Interviewer: The target is a cupin domain-containing protein from Microbispora rosea, possibly one domain of it: MALDVAACADIIHAVGVWQHGPGVSTDTEADEVFVVLRGSATIEVENGPVLDVGPGDVVLMPGGARTVWTVHETLRKVYAVRP

The starting antibody Fv, with heavy (HC) and light (LC) chains each numbered sequentially, is: VH: DVQLQESGPSLVKPSQTLSLTCSVTGDSVSTRIWSWIRKFPGNRLEYMGFVSASGTAHYNPSLKSRISITRDTSKNQYYLDLNSVTTEDTATYYCANGVGYYWGQGTLVTVSA VL: DIVLTQSPATLSVTPGNSVSLSCRASQSIDIGLHWYQQKSHESPRLLIKYASTRFSGIPSRFSGSGSGTDFTLSINSVETEDFGMYFCQQAPGSIKTFGGGTKLEIK

The two are predicted to dock like this:
């Protein structure tokens, strides 16, 4: 299996690690996918679902979604954002 | 819709373990955060703890050595065990989802000799 | 630990009048505060989530405001069905502390 570096650059704007301690934050989401590495949070999507997330969960977040994150225990995720 | 229902004894003797079950329908116990809350006589609410989506439990420090919250994903239930009860543990016990949107009807547990 | 202090402990009101209930947090919780109503022999009912967002099905006479440490629940034109206990709760963290409650009663 060969990795097409040019194709990856066209569909991935940013890749990173994000961490948030217990607290509440609001966001307008980028079009992203993320995997939770540790911690626990509830993500409420405006006019959408309420998600409880923990380690191993994969979440697809449509760009422009308004969300409220309630972090119960320090959450760390790896994410990839599309342009 | 999500429904929660508490079950267990209504009377427990001092020094025994209080054990309650929350039966969940309309959602999966394995994918959500689930809480136990109690209301004392005099209308004070106490958050007892939760089990996270990963199965890790978190407890109110006031209860930490006495409390256990566990789940059984095959039965779609989660549980409260409170050890070494005293009359001060007399309360109405509620199960709720972690965000507090859905609550059981509550079950009164009296601790009396 | 975060302490939530509700005031007043008891609030007497004539139906039709408006009231405000206070909740103060010992540390900032941003907008991470929920308000619940509990009537006699009922389970708590979520009224307001995240300080100001009304939960589904809650009458518009209920509104919430505030952020950080100072939060207010307002009830415009109190109805007889509104009497009971009101609690605030912190949303974030592993221990979701409740305030001591305000009893809303008929004057």
């Amino acid at each position: 299996m060969a990795l097409d570096v040019a194709a990856c650059a066209d569909i991935i704007h940013a890749v990173g690690v994000w961490q948030h301690g217990p607290g509440v934050s609001t966001d307008t989401e980028a079009d992203e996918v993320f995997v939770v590495l540790r911690g626990s949070a509830t993500i409420e999507v405006e006019n959408g679902p309420v998600l409880d997330v923990g380690p191993g969960d994969v979440v697809l977040m449509p760009g422009g979604a308004r969300t409220v994150w309630t972090v119960h225990e320090t959450l760390r995720k790896v994410y990839a954002v599309r342009p | 819709d999500v429904q929660l229902q508490e079950s267990g004894p209504s009377l427990v003797k001092p020094s025994q373990t209080l054990s309650l079950t929350c039966s969940v329908t309309g959602d999966s116990v394995s994918t959500r955060i689930w809480s136990w809350i109690r209301k004392f006589p005099g209308n004070r609410l106490e958050y007892m703890g939760f089990v996270s989506a990963s199965g890790t439990a978190h407890y109110n420090p006031s209860l930490k050595s006495r409390i256990s919250i566990t789940r059984d994903t095959s039965k779609n239930q989660y549980y409260l065990d409170l050890n070494s009860v005293t009359t001060e543990d007399t309360a109405t016990y509620y199960c709720a989802n972690g965000v507090g949107y859905y609550w059981g009807q509550g079950t009164l547990v009296t601790v009396s000799a | 630990d975060i302490v939530l202090t509700q005031s007043p402990a008891t609030l007497s009101v004539t139906p039709g009048n408006s009231v405000s209930l206070s909740c103060r947090a010992s540390q900032s919780i941003d907008i991470g505060l929920h308000w619940y109503q509990q009537k006699s022999h009922e389970s708590p009912r979520l009224l307001i989530k995240y300080a100001s967002t009304r939960f589904s099905g809650i009458p518009s006479r209920f509104s919430g405001s505030g952020s950080g440490t100072d939060f207010t629940l307002s009830i415009n034109s109190v109805e007889t069905e509104d009497f009971g206990m009101y609690f605030c709760q912190q949303a974030p963290g592993s221990i979701k502390t409740f305030g001591g409650g305000t009893k809303l009663e008929i004057k």

Designer: Every structure and every effect on binding here comes from computation, not from measurement.

Interviewer: The first trial pairs HC p.Ser54Leu with LC p.Lys96Glu. Ser54 grazes the target's Pro55, while Lys96 hydrogen-bonds to and rests against its His72. What happens?

Designer: The pair comes out far behind in the prediction, with no reliable placement on the target, and is dropped. Reversing the charge beside the target's His72 may be costly, but either swap could be responsible.

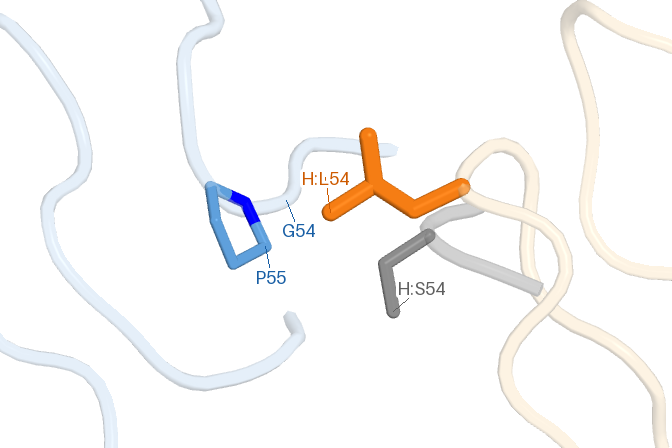
HC p.Ser54Leu, overlaid on the earlier design's pose near target Gly54 and Pro55, with the old side chain gray, the new one orange and target residues blue. Dashes in these pictures mark polar contacts in a single prediction; some don't hold up in repeat predictions, and the text doesn't count them.

Interviewer: What about HC p.Ile33Leu? Ile33 lies against the target's Asp52 and His72, and its backbone hydrogen-bonds to Asp52.

Designer: It is predicted to be neutral, so Ile33 stays. Leucine loses the packing on Asp52 but keeps the other contacts, probably because the backbone bond survives a modest change in side-chain shape.

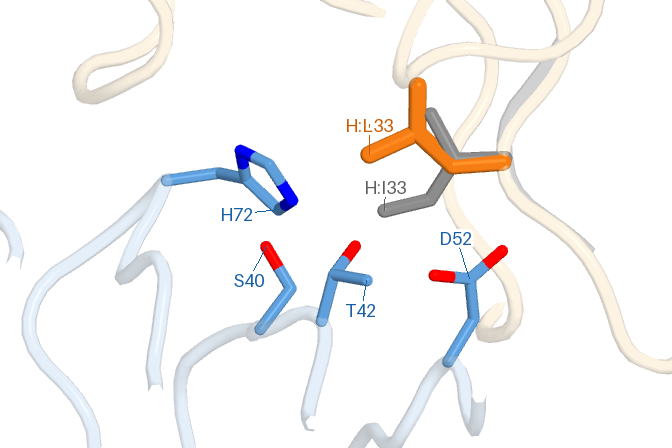
HC p.Ile33Leu with target Ser40, Thr42, Asp52 and His72.

Interviewer: HC Ala53, in CDR-H2, only brushes the target's Asp52. How does p.Ala53Thr fare?

Designer: It comes out ahead in the prediction and becomes the best design so far. Threonine packs against the target's Asp52 and hydrogen-bonds to Asp57 and the Gly54 backbone. A little extra bulk and a hydroxyl seem to suit this polar patch.

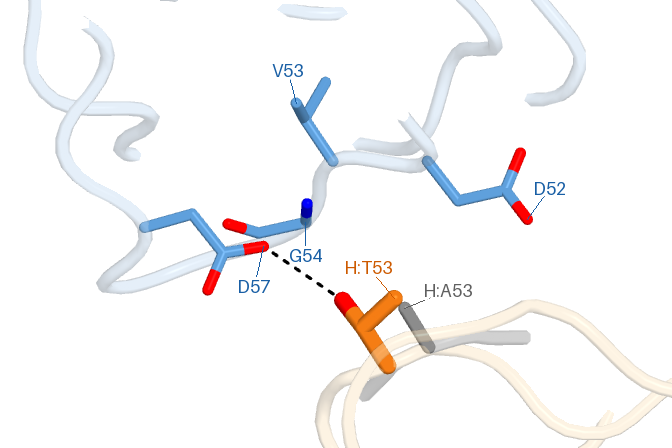
HC p.Ala53Thr with target Asp52, Val53, Gly54 and Asp57.

Interviewer: Then HC p.Thr53Ile changes that threonine, alongside LC p.Ile31Pro, where Ile31 leans on the target's Val24.

Designer: Together they are predicted to be deleterious and are not kept. Pro31 still meets Val24. Ile53 packs on the target's Asp52 and Val53 but has no hydroxyl for the hydrogen bonds. That may explain the setback, though proline could also distort CDR-L1.

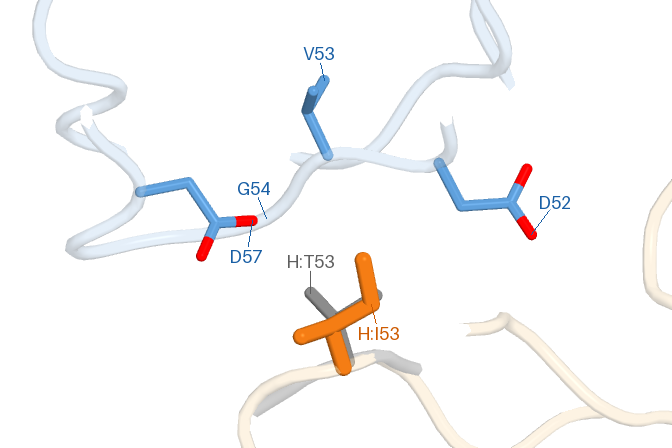
HC p.Thr53Ile with target Asp52, Val53, Gly54 and Asp57.

Interviewer: And HC p.Phe50His with LC p.Lys96Ile? Phe50 skims the target's Ser40, His72 and Glu73, and Lys96 holds its His72.

Designer: That is predicted to be severely damaging, so both are discarded. His50 stays as loosely engaged as phenylalanine, Ile96 makes no lasting contact, and LC Ile31 and Pro92 slip off the target's Val24. Isoleucine cannot replace lysine's hydrogen bond, a plausible cause that this pair does not isolate.

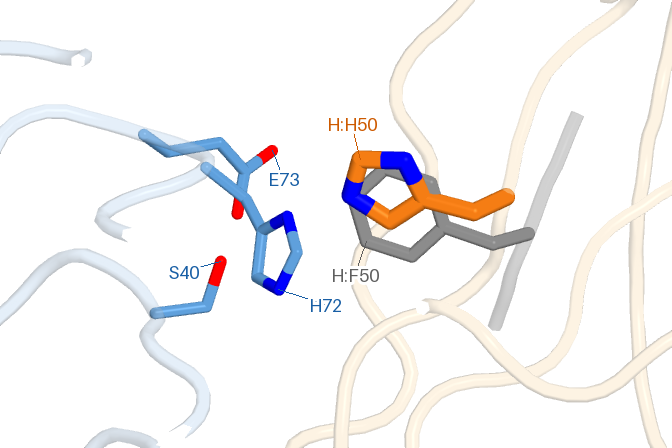
HC p.Phe50His with target Ser40, His72 and Glu73.

Interviewer: Next, HC p.Thr53His joins LC p.Pro92Tyr. Thr53 engages the target's Asp52, Gly54 and Asp57, and Pro92, in CDR-L3, sits against its Gly23 and Val24.

Designer: This variant falls behind in the prediction and is set aside. His53 still bonds to the target's Asp57 but loses the Gly54 bond and Asp52 packing. Tyr92 keeps proline's packing and adds a backbone bond to Gly23, while LC Gly93 and Ser94 lose theirs to the target's Val71 and His72. Either disturbance might outweigh the gains.

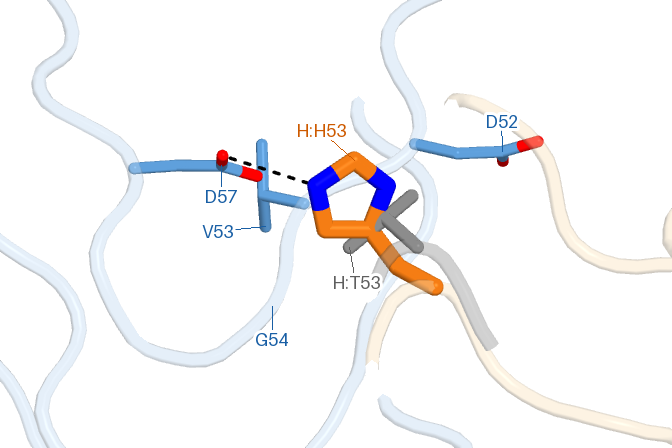
HC p.Thr53His with target Asp52, Val53, Gly54 and Asp57.

Interviewer: What of HC p.Phe50Trp plus LC p.Gly32Asn? Phe50 is just within reach of the target's Ser40, His72 and Glu73, as Gly32 is of its Val24.

Designer: They are predicted to be strongly deleterious and are left out. Both new residues settle against those neighbors, but LC Ile31 leaves the target's Val24, Gly93 loses its bond to Val71, and Lys96 stops packing on His72. The added bulk may push established contacts apart.

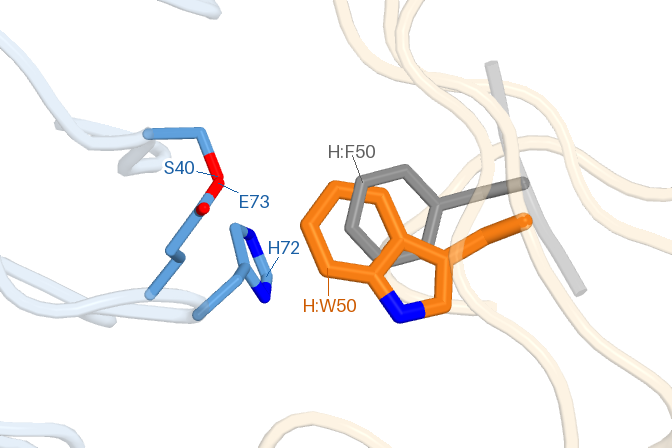
HC p.Phe50Trp with target Ser40, His72 and Glu73.

Interviewer: How does LC p.Pro92Leu do alone, replacing the proline against the target's Gly23 and Val24?

Designer: It comes out behind in the prediction, so proline stays. Unlike proline, leucine has a backbone NH, and it forms a backbone bond with Gly23. But it loses Val24, LC Gly93 and Ser94 lose their backbone bonds, and Lys96 no longer packs on the target's His72. The loop seems to give up more than it gains.

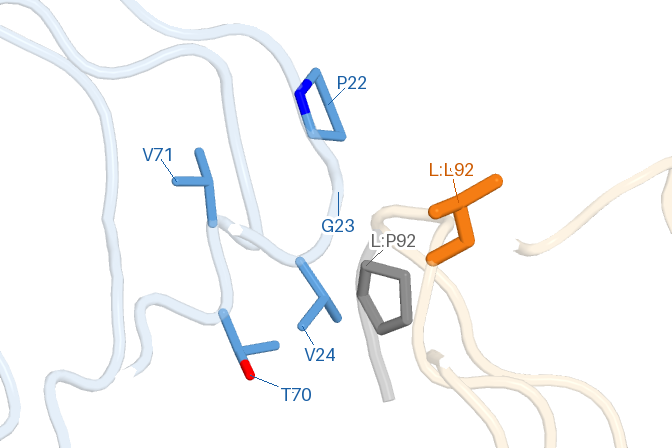
LC p.Pro92Leu with target Pro22, Gly23, Val24, Thr70 and Val71.

Interviewer: And LC p.Pro92Tyr alone, at that same contact?

Designer: It is predicted to be tolerated, with no gain, and is not adopted. Tyrosine bonds to the target's Gly23 backbone and retains the Val24 packing, while gains and losses elsewhere appear to cancel. This points to HC His53 as the likelier liability in the earlier pairing.

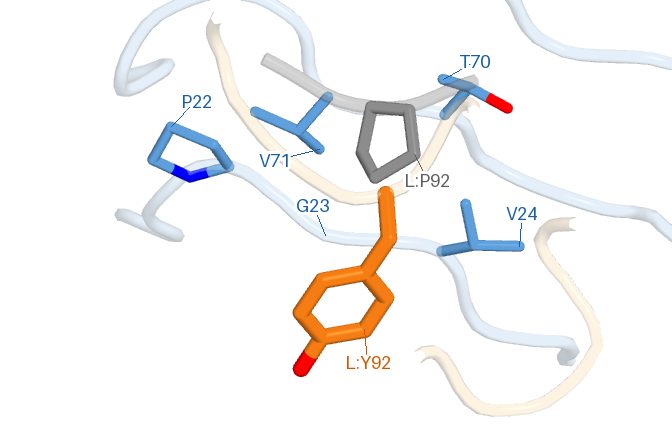
LC p.Pro92Tyr with target Pro22, Gly23, Val24, Thr70 and Val71.

Interviewer: Now HC p.Thr56Ser accompanies LC p.Pro92Ser. Thr56 has no consistent target contact, and Pro92 still rests on the target's Gly23 and Val24.

Designer: The combination is predicted to be beneficial and becomes the best design so far. Ser56 stays clear of the target, while Ser92 trades packing for the Gly23 backbone bond. HC Phe50 gains the target's His72 and LC Ser94 its Pro22, although LC Ile31 leaves Val24 and the Gly93 and Ser94 backbone bonds go. Leucine and tyrosine also bond to Gly23, so serine's small size may matter, but neither swap can claim the credit alone.

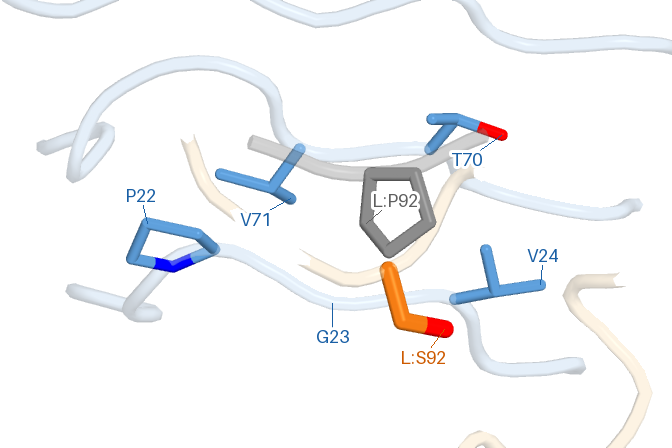
LC p.Pro92Ser with target Pro22, Gly23, Val24, Thr70 and Val71.

Interviewer: What follows from HC p.Arg32Trp with LC p.Lys96Asp? Arg32 hydrogen-bonds to the target's Val50 backbone, and Lys96 to its His72.

Designer: The variant lands far behind in the prediction, without a trustworthy binding arrangement, and is dropped. Losing both positive charges and adding a negative one probably suits this acidic surface poorly.

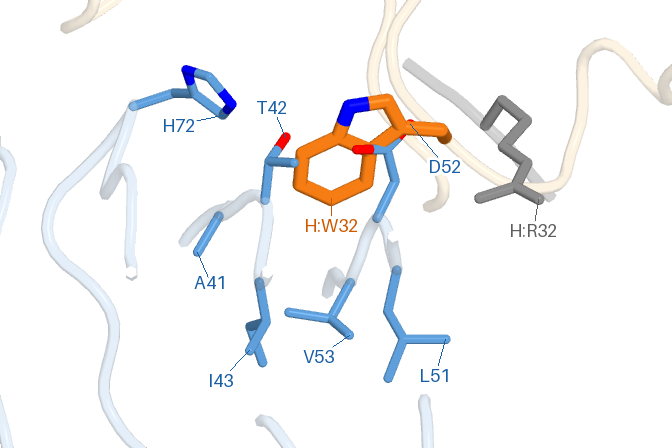
HC p.Arg32Trp, overlaid on the earlier design's pose, with target residues including Thr42, Leu51, Asp52 and His72.

Interviewer: HC Thr31 has only glancing contact with the target's Asp52. What does p.Thr31Arg do?

Designer: It is predicted to be neutral, and Thr31 remains. Arginine is equally peripheral and forms no salt bridge, so simply adding positive charge nearby seems insufficient.

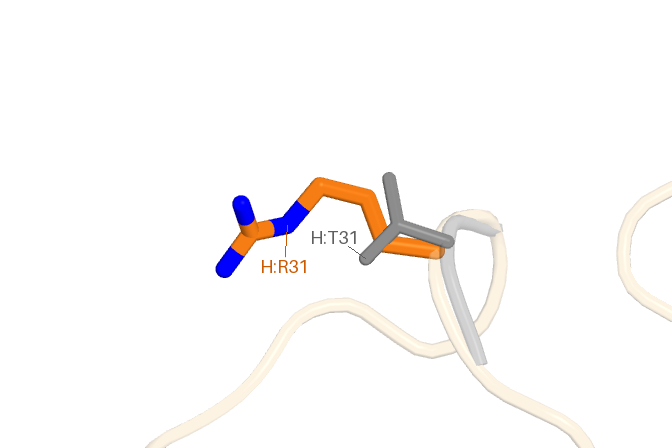
HC p.Thr31Arg, with no target residue close enough to be drawn.

Interviewer: Consider HC p.Ser54Ile with LC p.Ser92Lys. Ser54 grazes the target's Pro55, and Ser92 has the backbone bond to its Gly23.

Designer: These are predicted to be damaging and are not carried forward. Ile54 packs on Pro55, and Lys92 keeps the bond and packs on Gly23. Yet HC Thr53 loses its bond to the target's Asp57, HC Tyr101 its packing on Glu44, and LC Ser94 trades Pro22 for the His72 backbone. Larger side chains may shift the fit unfavorably.

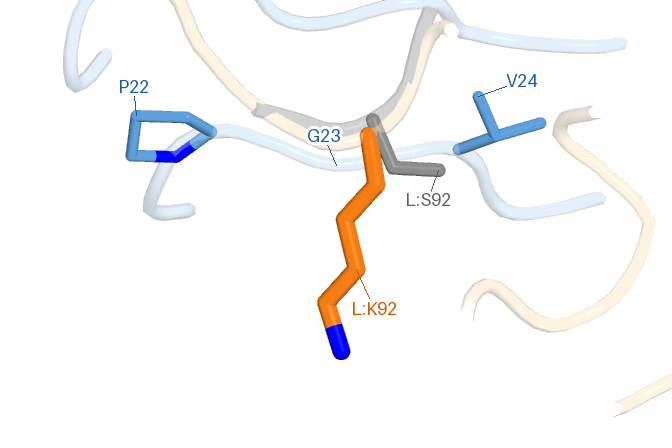
LC p.Ser92Lys with target Pro22, Gly23 and Val24.

Interviewer: What about HC p.Arg32Leu and p.Ile33Thr together in CDR-H1? Arg32 bonds to the target's Val50 backbone, while Ile33 packs on its Asp52 and bonds to it through the backbone.

Designer: They are predicted to be highly deleterious, leaving the docking uncertain, and both are discarded. Leucine lacks arginine's charge and threonine offers less hydrophobic surface than isoleucine, so the loop may lose its hold.

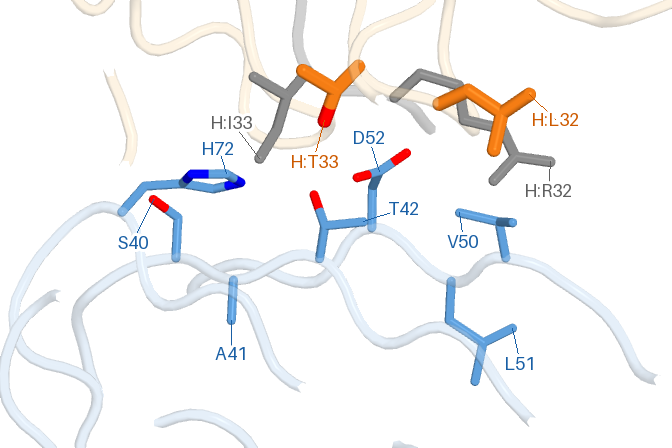
HC p.Arg32Leu and p.Ile33Thr with target residues including Val50, Leu51, Asp52 and His72.

Interviewer: And LC p.Gly32Leu with LC p.Tyr50Lys? Gly32 brushes the target's Val24, while Tyr50 lies across its Val24 and Val68 and hydrogen-bonds to Thr70.

Designer: This pair finishes far behind in the prediction and is dropped, with no dependable model of the complex. Lysine is probably a poor substitute for an aromatic ring over valines, and leucine may crowd the space glycine leaves.

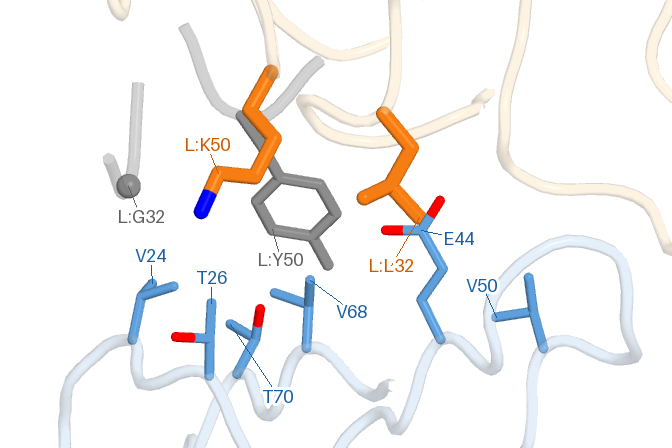
LC p.Gly32Leu and p.Tyr50Lys with target residues including Val24, Val68 and Thr70.

Interviewer: Then there is HC p.Arg32Lys with LC p.Ser94Pro. Arg32 bonds to the target's Val50 backbone, and Ser94 rests on its Pro22.

Designer: The pair is predicted to be tolerated but no better, so it is not kept. Lys32 gives up the Val50 bond and packs on the target's Asp52, while Pro94 retains Pro22. That bond looks dispensable here, perhaps because the positive charge remains.

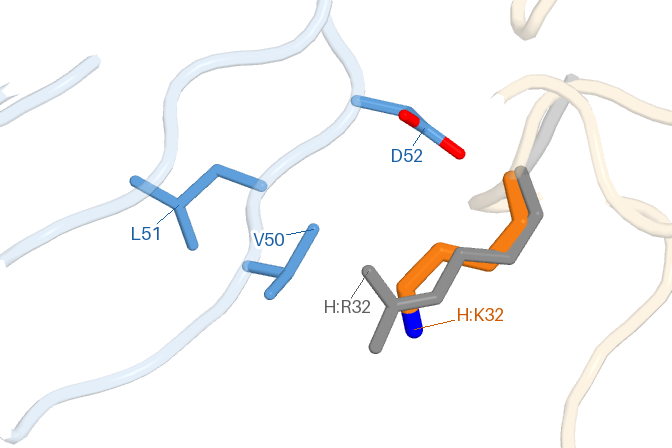
HC p.Arg32Lys with target Val50, Leu51 and Asp52.

Interviewer: How about HC p.Gly98Ala with LC p.Ala91Leu? Gly98, in CDR-H3, makes no lasting contact, and Ala91 skims the target's Val24 and Thr70.

Designer: They are predicted to be advantageous, giving a new best design so far. Ala98 just reaches the target's Thr42 and His72, and Leu91 still only skims its neighbors. LC Ile31 gains the target's Thr26, and LC Ser94 bonds to the His72 backbone while Lys96 packs on that residue again. HC Thr53 loses its hydrogen bonds and HC His58 its packing on the target's Glu73. The contacts do not clearly explain the gain, though the swaps may steady the loops.

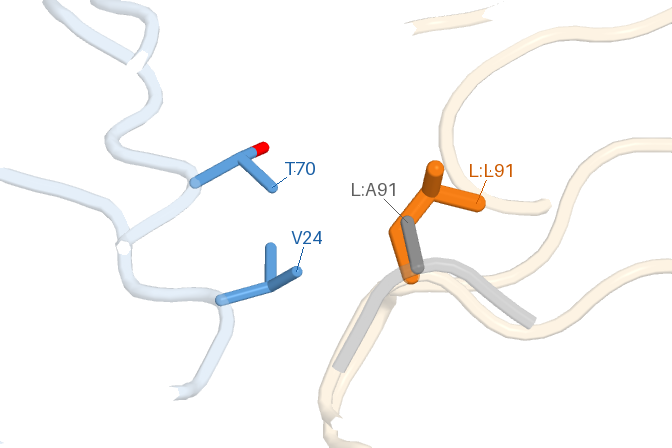
LC p.Ala91Leu with target Val24 and Thr70.

Interviewer: Which design is best overall?

Designer: That one, carrying HC p.Ala53Thr, p.Thr56Ser and p.Gly98Ala with LC p.Ala91Leu and p.Pro92Ser. It comes out far ahead of the start in the prediction, with a confidently modelled interface.

Its sequence is: VH: DVQLQESGPSLVKPSQTLSLTCSVTGDSVSTRIWSWIRKFPGNRLEYMGFVSTSGSAHYNPSLKSRISITRDTSKNQYYLDLNSVTTEDTATYYCANAVGYYWGQGTLVTVSA VL: DIVLTQSPATLSVTPGNSVSLSCRASQSIDIGLHWYQQKSHESPRLLIKYASTRFSGIPSRFSGSGSGTDFTLSINSVETEDFGMYFCQQLSGSIKTFGGGTKLEIK

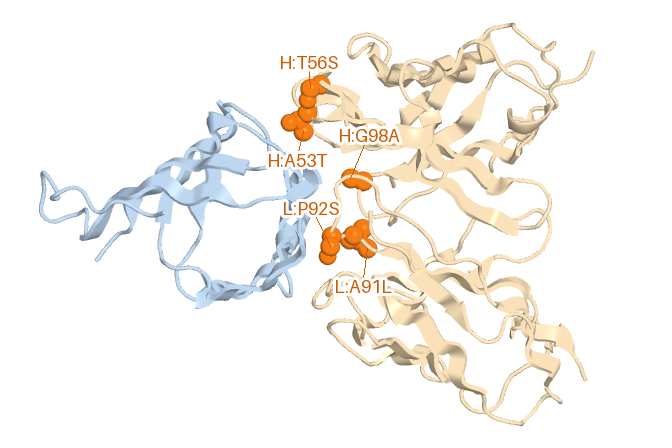
The whole final complex, with the target pale blue, the binder pale orange and side chains that differ from the start as orange spheres.

Interviewer: So what does this target want from a binder?

Designer: The predictions favor a positive residue at HC 32, isoleucine or leucine at HC 33 and threonine at HC 53, all gathered around the target's Asp52. Threonine's hydrogen bonds are absent from the final model, so its compact fit may matter too. The target's Glu44 takes a hydrogen bond from HC Tyr101 and a salt bridge from LC Lys49, and its Thr42 meets HC Val99, though no trial changes these.

They also favor aromatic LC Tyr50 over the target's Val24, Val68 and Thr70, and LC Lys96 and HC Phe50 at its His72. The best design places a small serine at LC 92, bonded to the target's Gly23 backbone.

They disfavor replacing LC Lys96 with acidic or hydrophobic residues, removing the charge at HC 32, and adding bulk at LC 32 or HC 53 and 54, although all that evidence comes from paired swaps. Above all, a new contact appears to help only if the rest of the interface stays well seated.